Interviewer: The target is a type 11 methyltransferase from Bifidobacterium pseudolongum, possibly just one domain of it: MGKDKQTLLLETLRVLKKGGTFAIHDIMSKARYGDMNAFVSKLKAMGYEDVQLIDTTDGKFMSRKEAVLLGLCGSTLLIGKK

The starting binder is an antibody Fv: VH: QVQLQESGPGLVKPSETLSLTCTVSGGSISTSDYMWGWIRQPPGKGLEWIGSIFFGIVTFYNPSLKSRVTISVDTSKNQFSLKMNSMTAADTAVYYCARIKLFEIGGIYLIGDGSIDYWGQGTLVTVSS VL: QSALTQPPSVSGAPGQRVAISCTGSSAINFDDHDVHWYQQLPRTAPKLLIYGNDKRASGVPDRFSGSQSGTSASLVITGLQPEDEADYFCQSYDSSLRARVFGTGTKVTVL

Modelled complex:
Amino acid sequence: MGKDKQTLLLETLRVLKKGGTFAIHDIMSKARYGDMNAFVSKLKAMGYEDVQLIDTTDGKFMSRKEAVLLGLCGSTLLIGKK
Amino acid sequence: QVQLQESGPGLVKPSETLSLTCTVSGGSISTSDYMWGWIRQPPGKGLEWIGSIFFGIVTFYNPSLKSRVTISVDTSKNQFSLKMNSMTAADTAVYYCARIKLFEIGGIYLIGDGSIDYWGQGTLVTVSS
Amino acid sequence: QSALTQPPSVSGAPGQRVAISCTGSSAINFDDHDVHWYQQLPRTAPKLLIYGNDKRASGVPDRFSGSQSGTSASLVITGLQPEDEADYFCQSYDSSLRARVFGTGTKVTVL
Repeated sequence: MGKDKQTLLLETLRVLKKGGTFAIHDIMSKARYGDMNAFVSKLKAMGYEDVQLIDTTDGKFMSRKEAVLLGLCGSTLLIGKK
Repeated sequence: QVQLQESGPGLVKPSETLSLTCTVSGGSISTSDYMWGWIRQPPGKGLEWIGSIFFGIVTFYNPSLKSRVTISVDTSKNQFSLKMNSMTAADTAVYYCARIKLFEIGGIYLIGDGSIDYWGQGTLVTVSS
Repeated sequence: QSALTQPPSVSGAPGQRVAISCTGSSAINFDDHDVHWYQQLPRTAPKLLIYGNDKRASGVPDRFSGSQSGTSASLVITGLQPEDEADYFCQSYDSSLRARVFGTGTKVTVL
């Protein structure tokens, strides 16, 4: 299951225009998405620039309590440039 | 209906920090469909993008201004803010806050292609001793 | 900084057609990034007129249309009316600067 989501992300990113800045927001738990740190490394090796994986529940945008209340624990932002 | 309103001082002394706040009403700032940004316009001149913030965390700044600019969000007040250090006379302008509508394909937001679908009224900031 | 170049002014009589060009430098390609257009009436904030190259924002009359090809984009106003007298700005994205960029602006005068 996690590798199916990574594969879908790769295919969607492949058809994007070059130079575009992209963002994906989802619950990116290991069960849902697999190893996203390894995925970031893979994207960098493929030539994607400025790739970052950002926890959106660390209190800057949404507190941990808010994340639990909304069912958003593990909410993550993947950003980069093609 | 979303409305954006700038607030802050209209006069800033040279070398001081400008601090502006944009209050958003009629909609939530806490969405993934939008970025929130600042644009300025020197009197009688064109528009310059200052920077934008996505999800209250990820910032994008005009490279010519990046060293002096900070954009932040206060979700509890439904506001976002601009701080610009080391102001000079060249920074005299009308400052607009803005909402940027993002385009999405397959759960992926294209941050560079969004349009500014709402603008604040603008606030004149004069830098003078 | 890369600029989108527009003519400083265009003019036309009521009912006529005017066109405003927006030309990108070598760093800006409208095949890669959308062009948006804003109308700024005197002493007011800009408002979105055309987005995604050719789509009219809500409430914008169909006499406004947009198009693009390569490094050039165009805003066309047909059936020009007195209330169309304003400044018009194109906007796109410079991927080398990673920055949103505005055109130099065009004043439309209705004769």

How does it sit?

Designer: Every structure and outcome here is a prediction, with no affinity measurements behind it. Numbering is sequential along each chain; H: and L: mark the heavy and light chains, and unprefixed residues are the target's.

CDR-H3 lies along a target strand, with H:Y109 and H:I111 making backbone hydrogen bonds to A23 and T21, while H:I108 nestles among T12, L13, L16, F22 and I24. CDR-H2 covers a largely hydrophobic patch around F61 and L77. The light chain meets the K17 loop, and L:R98 forms salt bridges with E49 and D50.

Interviewer: What does H:Y109→Q do to that backbone link with A23?

Designer: Predicted affinity is about the same. Glutamine keeps the hydrogen bond and also rests against A23. A backbone bond needs no particular side chain, which may explain the tolerance.

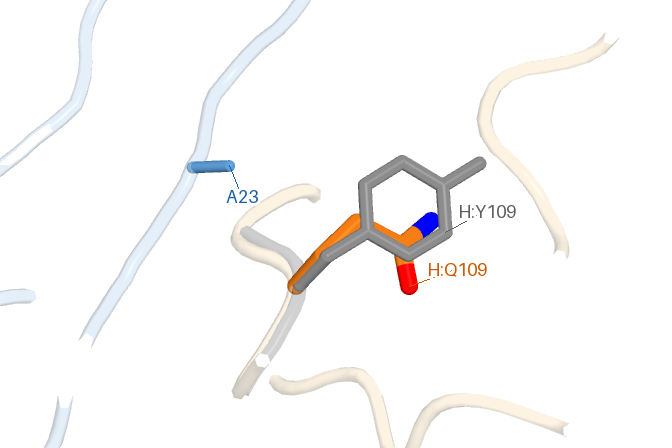
H:Y109→Q beside A23, with the old side chain gray, the new one orange and target residues blue. These views use one predicted model apiece and draw its polar contacts as dashes; the text counts only contacts that most of the models share.

Interviewer: And H:Y109→L with H:F55→E, where the CDR-H2 phenylalanine touches H25, F61 and L77?

Designer: The pair is computed to be neutral. Leucine preserves the backbone bond. Glutamate loses F61 but stays against L77 and hydrogen-bonds to H25, perhaps an even trade.

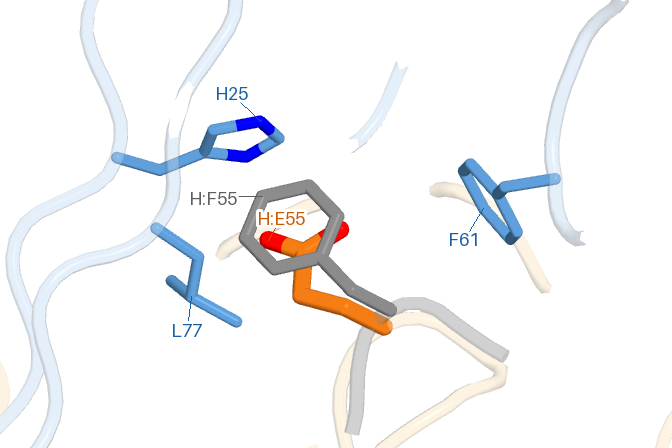
H:F55→E with H25, F61 and L77.

Interviewer: L:I28, in CDR-L1, has no steady target contact. What about L:I28→F?

Designer: Binding is predicted to be essentially unchanged. Phenylalanine makes no lasting contact either.

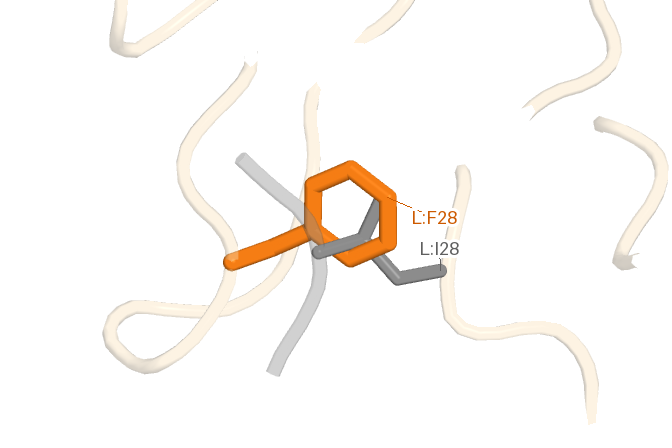
L:I28→F, with no target residue near enough to draw.

Interviewer: Suppose H:F55→L comes with H:I57→V, whose isoleucine lies against T56 and F61.

Designer: The model rates that level with the parent, which remains the starting design. Leucine keeps the phenylalanine's partners, so an aromatic ring seems dispensable, and valine touches K60 instead of T56 and F61.

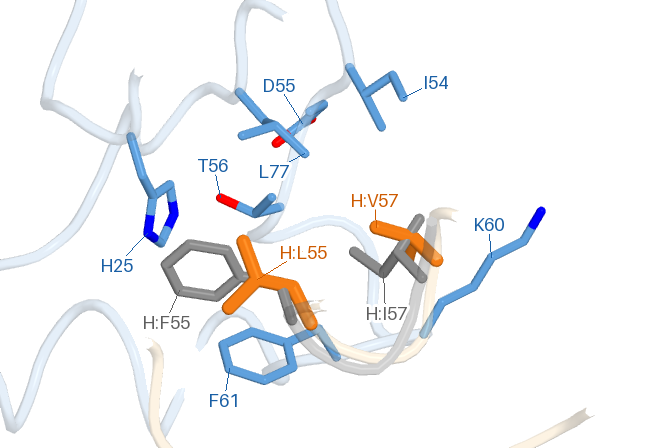
H:F55→L and H:I57→V near H25, T56, K60, F61 and L77.

Interviewer: What if H:F55→Y adds a hydroxyl to the ring touching H25, F61 and L77?

Designer: Expected affinity hardly moves. Tyrosine gains a hydrogen bond to H25 and contact with T56 but gives up L77, and these may cancel.

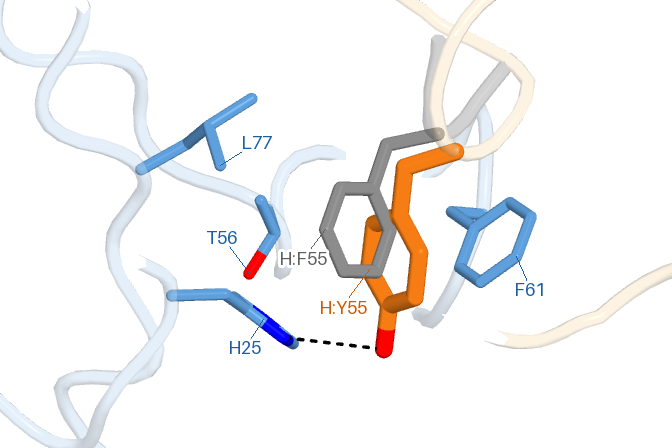
H:F55→Y with H25, T56, F61 and L77.

Interviewer: L:D31 has a backbone hydrogen bond to K17. How does L:D31→E fare?

Designer: It is predicted to bind about as well. Both the bond and the charge survive, so the extra length apparently matters little.

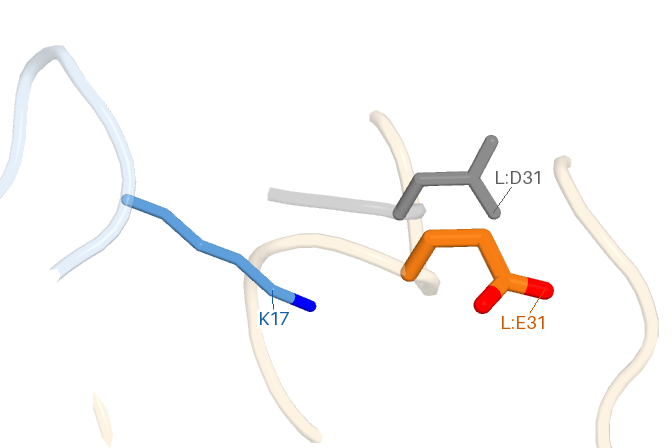
L:D31→E beside K17.

Interviewer: H:I57→G removes the side chain that meets T56 and F61. What follows?

Designer: Predicted affinity increases, and this becomes the parent. Glycine only grazes F61, but H:S32 now touches and hydrogen-bonds to H25, and H:F55 reaches M62. Less bulk or a more flexible backbone may let the neighboring loops settle closer.

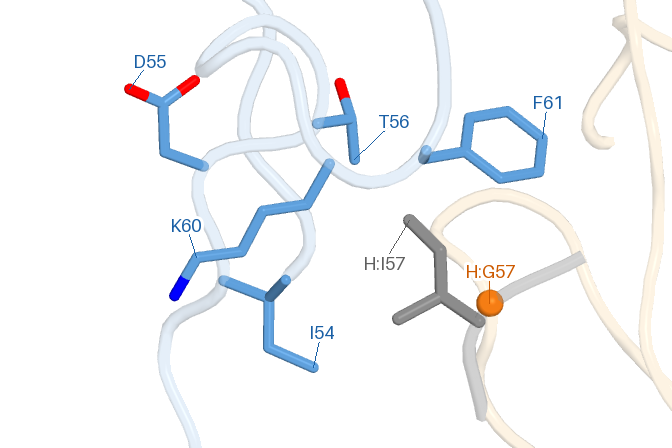
H:I57→G near I54, T56, K60 and F61.

Interviewer: H:I111 pairs with the T21 backbone and leans on T21 and A23. What about H:I111→D?

Designer: That is expected to be a far weaker binder, and the model cannot place it reliably. Aspartate probably puts a charge where nonpolar contact is needed, and it suits a strand less well than isoleucine.

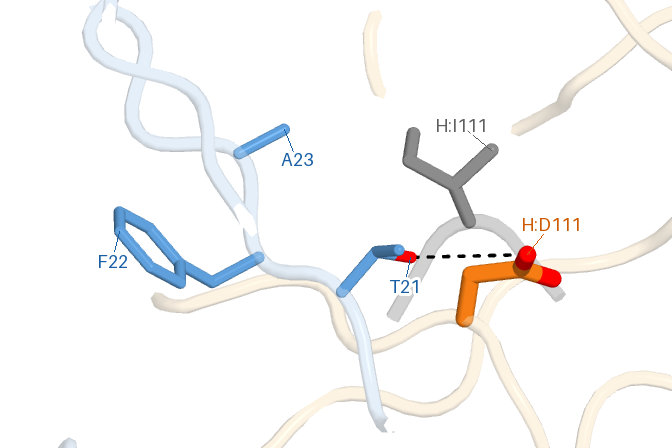
H:I111→D with T21, F22 and A23.

Interviewer: Take H:F55→I, L:D31→Y and L:R98→D together. In this parent, the phenylalanine touches H25, T56, F61 and M62, the aspartate brushes K17, and the arginine pairs with E49 and D50 while lying against K81.

Designer: The combination is computed to make little difference. Isoleucine keeps all but M62, tyrosine finds no steady partner, and L:D98 only skims T21 and K81. The salt bridges go, as do the H:T75 bond to E66 and the H:I108 contact with F22. Relieving repulsion between arginine and K81 might offset those losses.

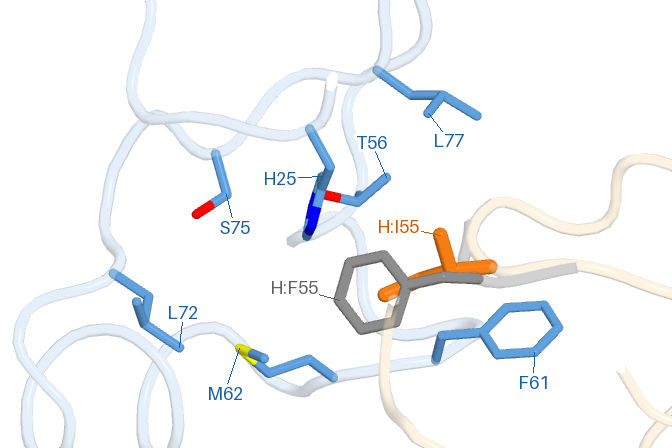
H:F55→I near H25, T56, F61 and M62.

Interviewer: Now pair H:F55→I, at that same patch, with H:S30→I. The CDR-H1 serine just brushes M62, E66 and L70.

Designer: This design is predicted to bind better, and both mutations carry forward. H:I30 sits firmly against M62, E66 and L70, while H:I55 keeps H25 and F61, though H:S32 loses its hydrogen bond. Filling that partly nonpolar surface is a plausible cause, but neither mutation is tested alone.

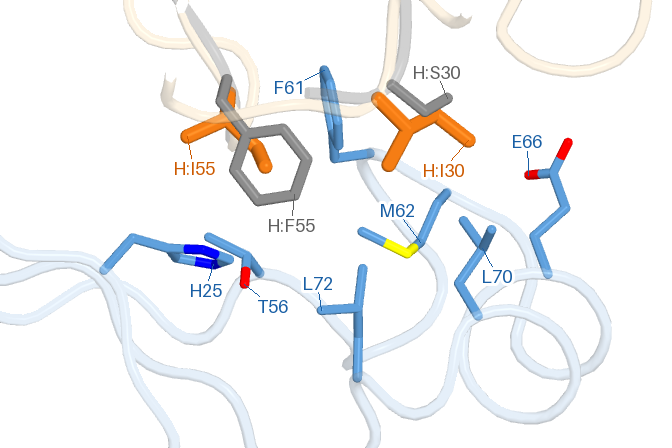
H:S30→I and H:F55→I with H25, F61, M62, E66 and L70.

Interviewer: What about H:M35→E, H:F54→Y and H:L110→D? The methionine has no steady target contact, the phenylalanine covers A23 and L77, and the leucine touches L16.

Designer: Together they are computed to be favorable, giving a new parent. H:E35 stays off the target, and tyrosine keeps the ring's contacts. H:D110 lightly touches L16, K17, G20 and T21, where its charge may suit the lysine. H:I105 and H:I108 gain L16, and H:V58 gains I79. The loops may seat better, but the credit is shared.

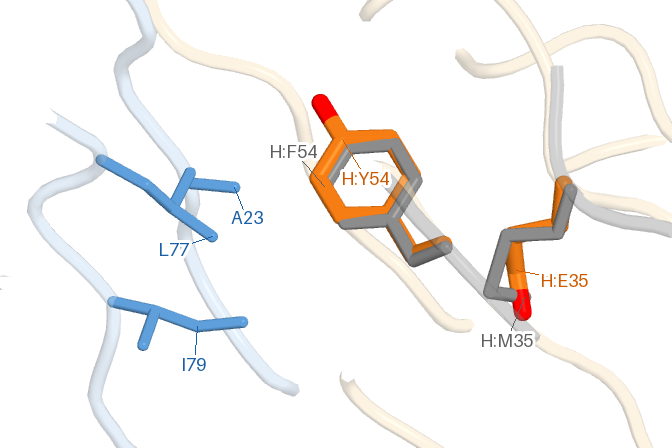
H:F54→Y and H:M35→E, with A23, L77 and I79 drawn.

Interviewer: Then H:E35→Q, away from the target, with L:H33→F, whose histidine hydrogen-bonds to the K18 backbone?

Designer: Predicted affinity decreases. Glutamine makes no contact, and phenylalanine rests on G20 without that bond. H:I111 gains I79, but H:I105 and H:I108 leave L16, and H:S76 loses its backbone bond to E66. This pair alone cannot tell us which mutation is responsible.

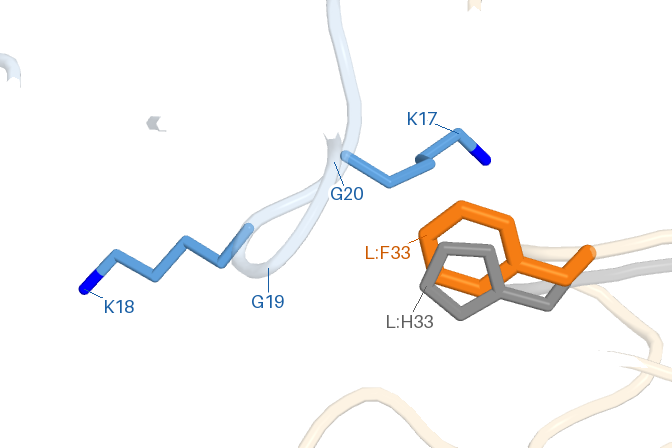
L:H33→F beside K17, K18, G19 and G20.

Interviewer: H:G56 lightly touches I54, T56 and F61, and L:D31 grazes K17. How do H:G56→E and L:D31→G do?

Designer: The design is much less likely to bind, by the model. Glutamate only skims K60, L:G31 still grazes K17, and H:I30 shifts from M62, E66 and L70 to F61. Since other replacements of L:D31 are tolerated, I suspect CDR-H2 needs glycine's small size or backbone freedom here.

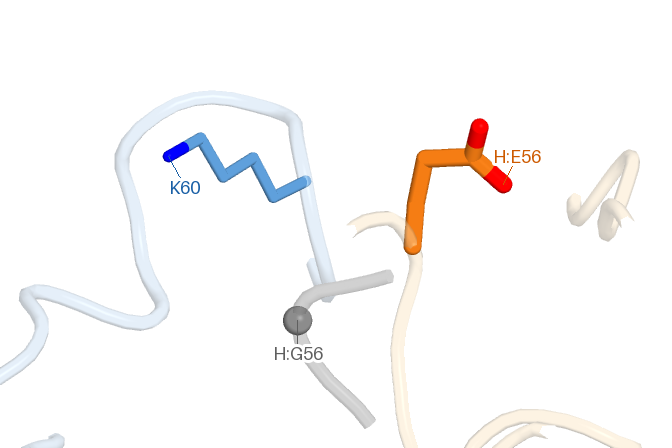
H:G56→E near K60, with the old binder laid onto the new pose.

Interviewer: And H:E35→Q alone, given that the glutamate has no steady target contact?

Designer: It is predicted to bind worse. Glutamine stays off the target too, while H:I111 gains I79 and L:H33 loses its bond to K18. The charge may help indirectly, though the contacts don't show how.

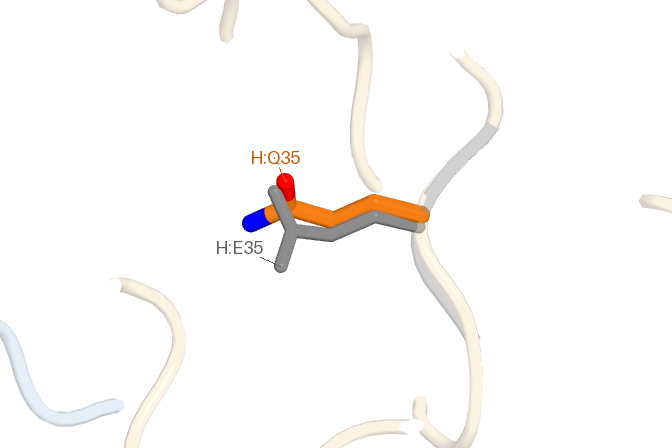
H:E35→Q, with no target residue within drawing range.

Interviewer: Consider H:D113→T, L:H33→F and L:S95→G. The old residues respectively brush K17, bond to the K18 backbone and touch G19.

Designer: The set is computed to be unfavorable. Threonine and glycine have no steady contacts, and phenylalanine lies on G19. H:F103 gains L16, but H:I30 loses E66 and H:S32 loses H25. Removing an acid near K17, or the serine's contact, could be the cost.

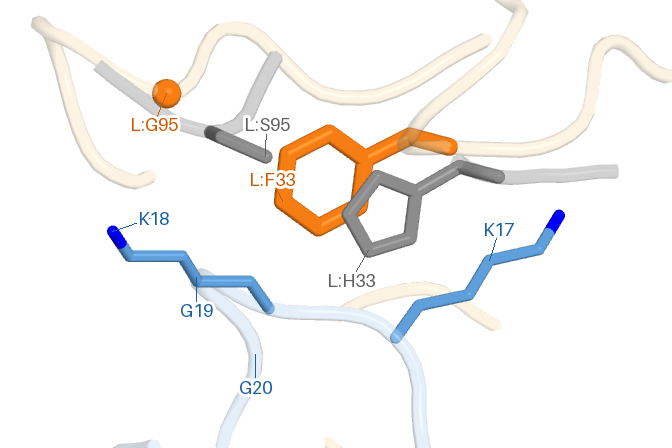
L:H33→F and L:S95→G along K17, K18, G19 and G20.

Interviewer: What does L:H33→F do by itself, replacing that partner of the K18 backbone?

Designer: Predicted affinity holds steady. The ring lies against K17 and G20, and L:D32 gains a backbone bond to K17, possibly compensating. That points to the accompanying mutations in both earlier combinations.

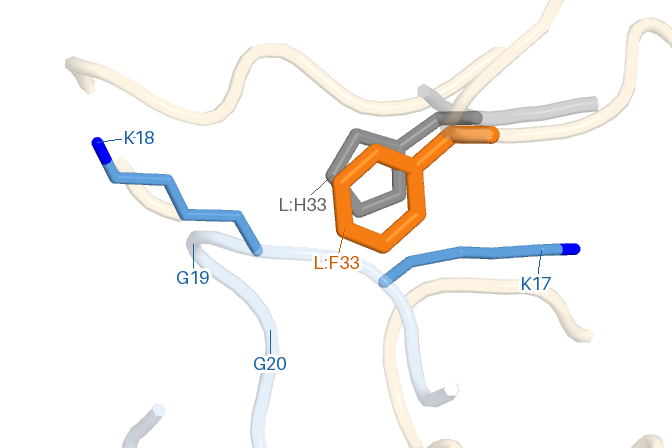
L:H33→F with the loop from K17 to G20.

Interviewer: How about H:Y54→M, H:Y109→H and L:D32→Q? H:Y54 covers A23 and L77, H:Y109 bonds to the A23 backbone, and the aspartate grazes K17.

Designer: Expect a weaker binder. Histidine keeps the backbone bond and glutamine hydrogen-bonds to K17 and K18, but methionine holds only L77. H:I53 replaces H:I55 against F61, H:V58 loses I79, and H:S76 loses E66. Losing the ring over A23 may unsettle CDR-H2, although that mutation isn't isolated.

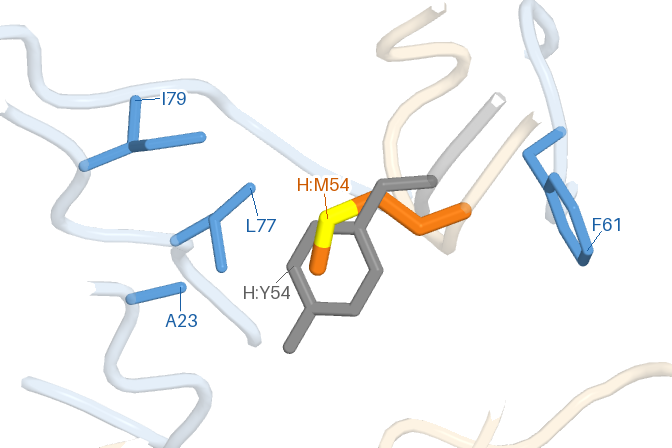
H:Y54→M with A23, F61, L77 and I79.

Interviewer: And H:Y54→L with H:Y109→D, changing the same ring over A23 and L77 and the same backbone partner of A23?

Designer: Predicted affinity decreases sharply, and no trustworthy bound arrangement emerges, so there are no contacts to interpret. The missing ring, a strand-disfavoring charge at H:109, or both could be responsible.

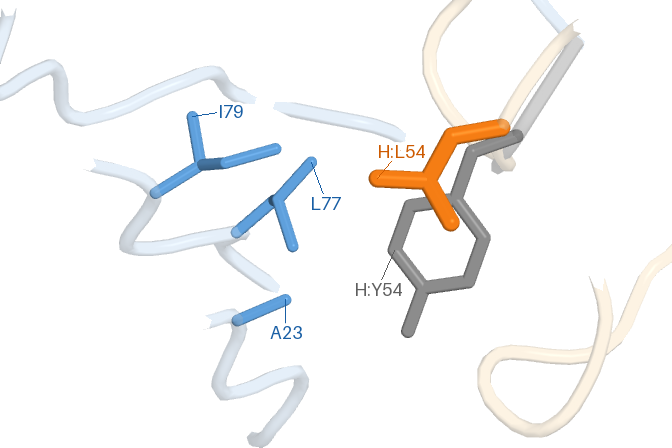
H:Y54→L near A23, L77 and I79, with the variant laid onto the earlier design's pose.

Interviewer: Which design is best overall?

Designer: The one carrying H:S30→I, H:M35→E, H:F54→Y, H:F55→I, H:I57→G and H:L110→D. It is predicted to bind far better than the start, with a confidently modelled interface.

Its sequence is: VH: QVQLQESGPGLVKPSETLSLTCTVSGGSIITSDYEWGWIRQPPGKGLEWIGSIYIGGVTFYNPSLKSRVTISVDTSKNQFSLKMNSMTAADTAVYYCARIKLFEIGGIYDIGDGSIDYWGQGTLVTVSS VL: QSALTQPPSVSGAPGQRVAISCTGSSAINFDDHDVHWYQQLPRTAPKLLIYGNDKRASGVPDRFSGSQSGTSASLVITGLQPEDEADYFCQSYDSSLRARVFGTGTKVTVL

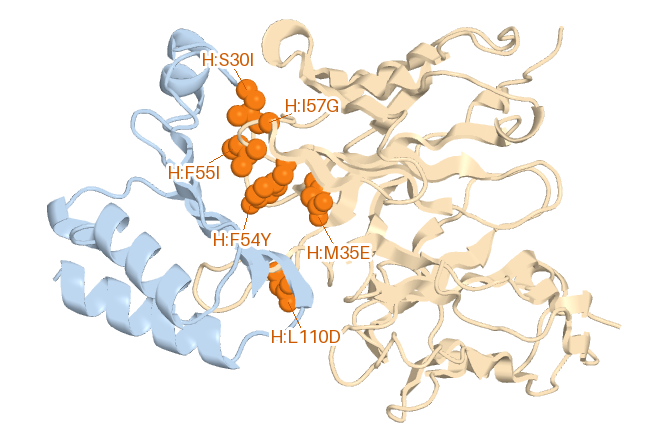
The final complex, with the target pale blue, the binder pale orange and side chains that differ from the start as orange spheres.

Interviewer: So what does this target want from a binder?

Designer: The predictions favor CDR-H3 backbone pairing with T21 and A23, flanked by hydrophobic side chains: H:I111 against T21, and H:I108 among L9, T12, L13, L16, F22 and I24. The best design also has an aromatic H:54 over A23 and L77, a branched nonpolar H:30 against M62, E66 and L70, glycines at H:56 and H:57, and acids at H:35 and H:110. Framework residues H:V73, H:T75 and H:S76 extend the interface to F61 and E66, and L:D34 forms a salt bridge with K17.

H:55 accepts varied side chains, H:109 tolerates glutamine or leucine, and L:28, L:31 and L:33 appear forgiving. The predictions argue against aspartate at H:111 and against neutralizing H:E35. Less certainly, because these changes come in combinations, they discourage losing the H:54 ring, enlarging H:G56 or placing aspartate at H:109.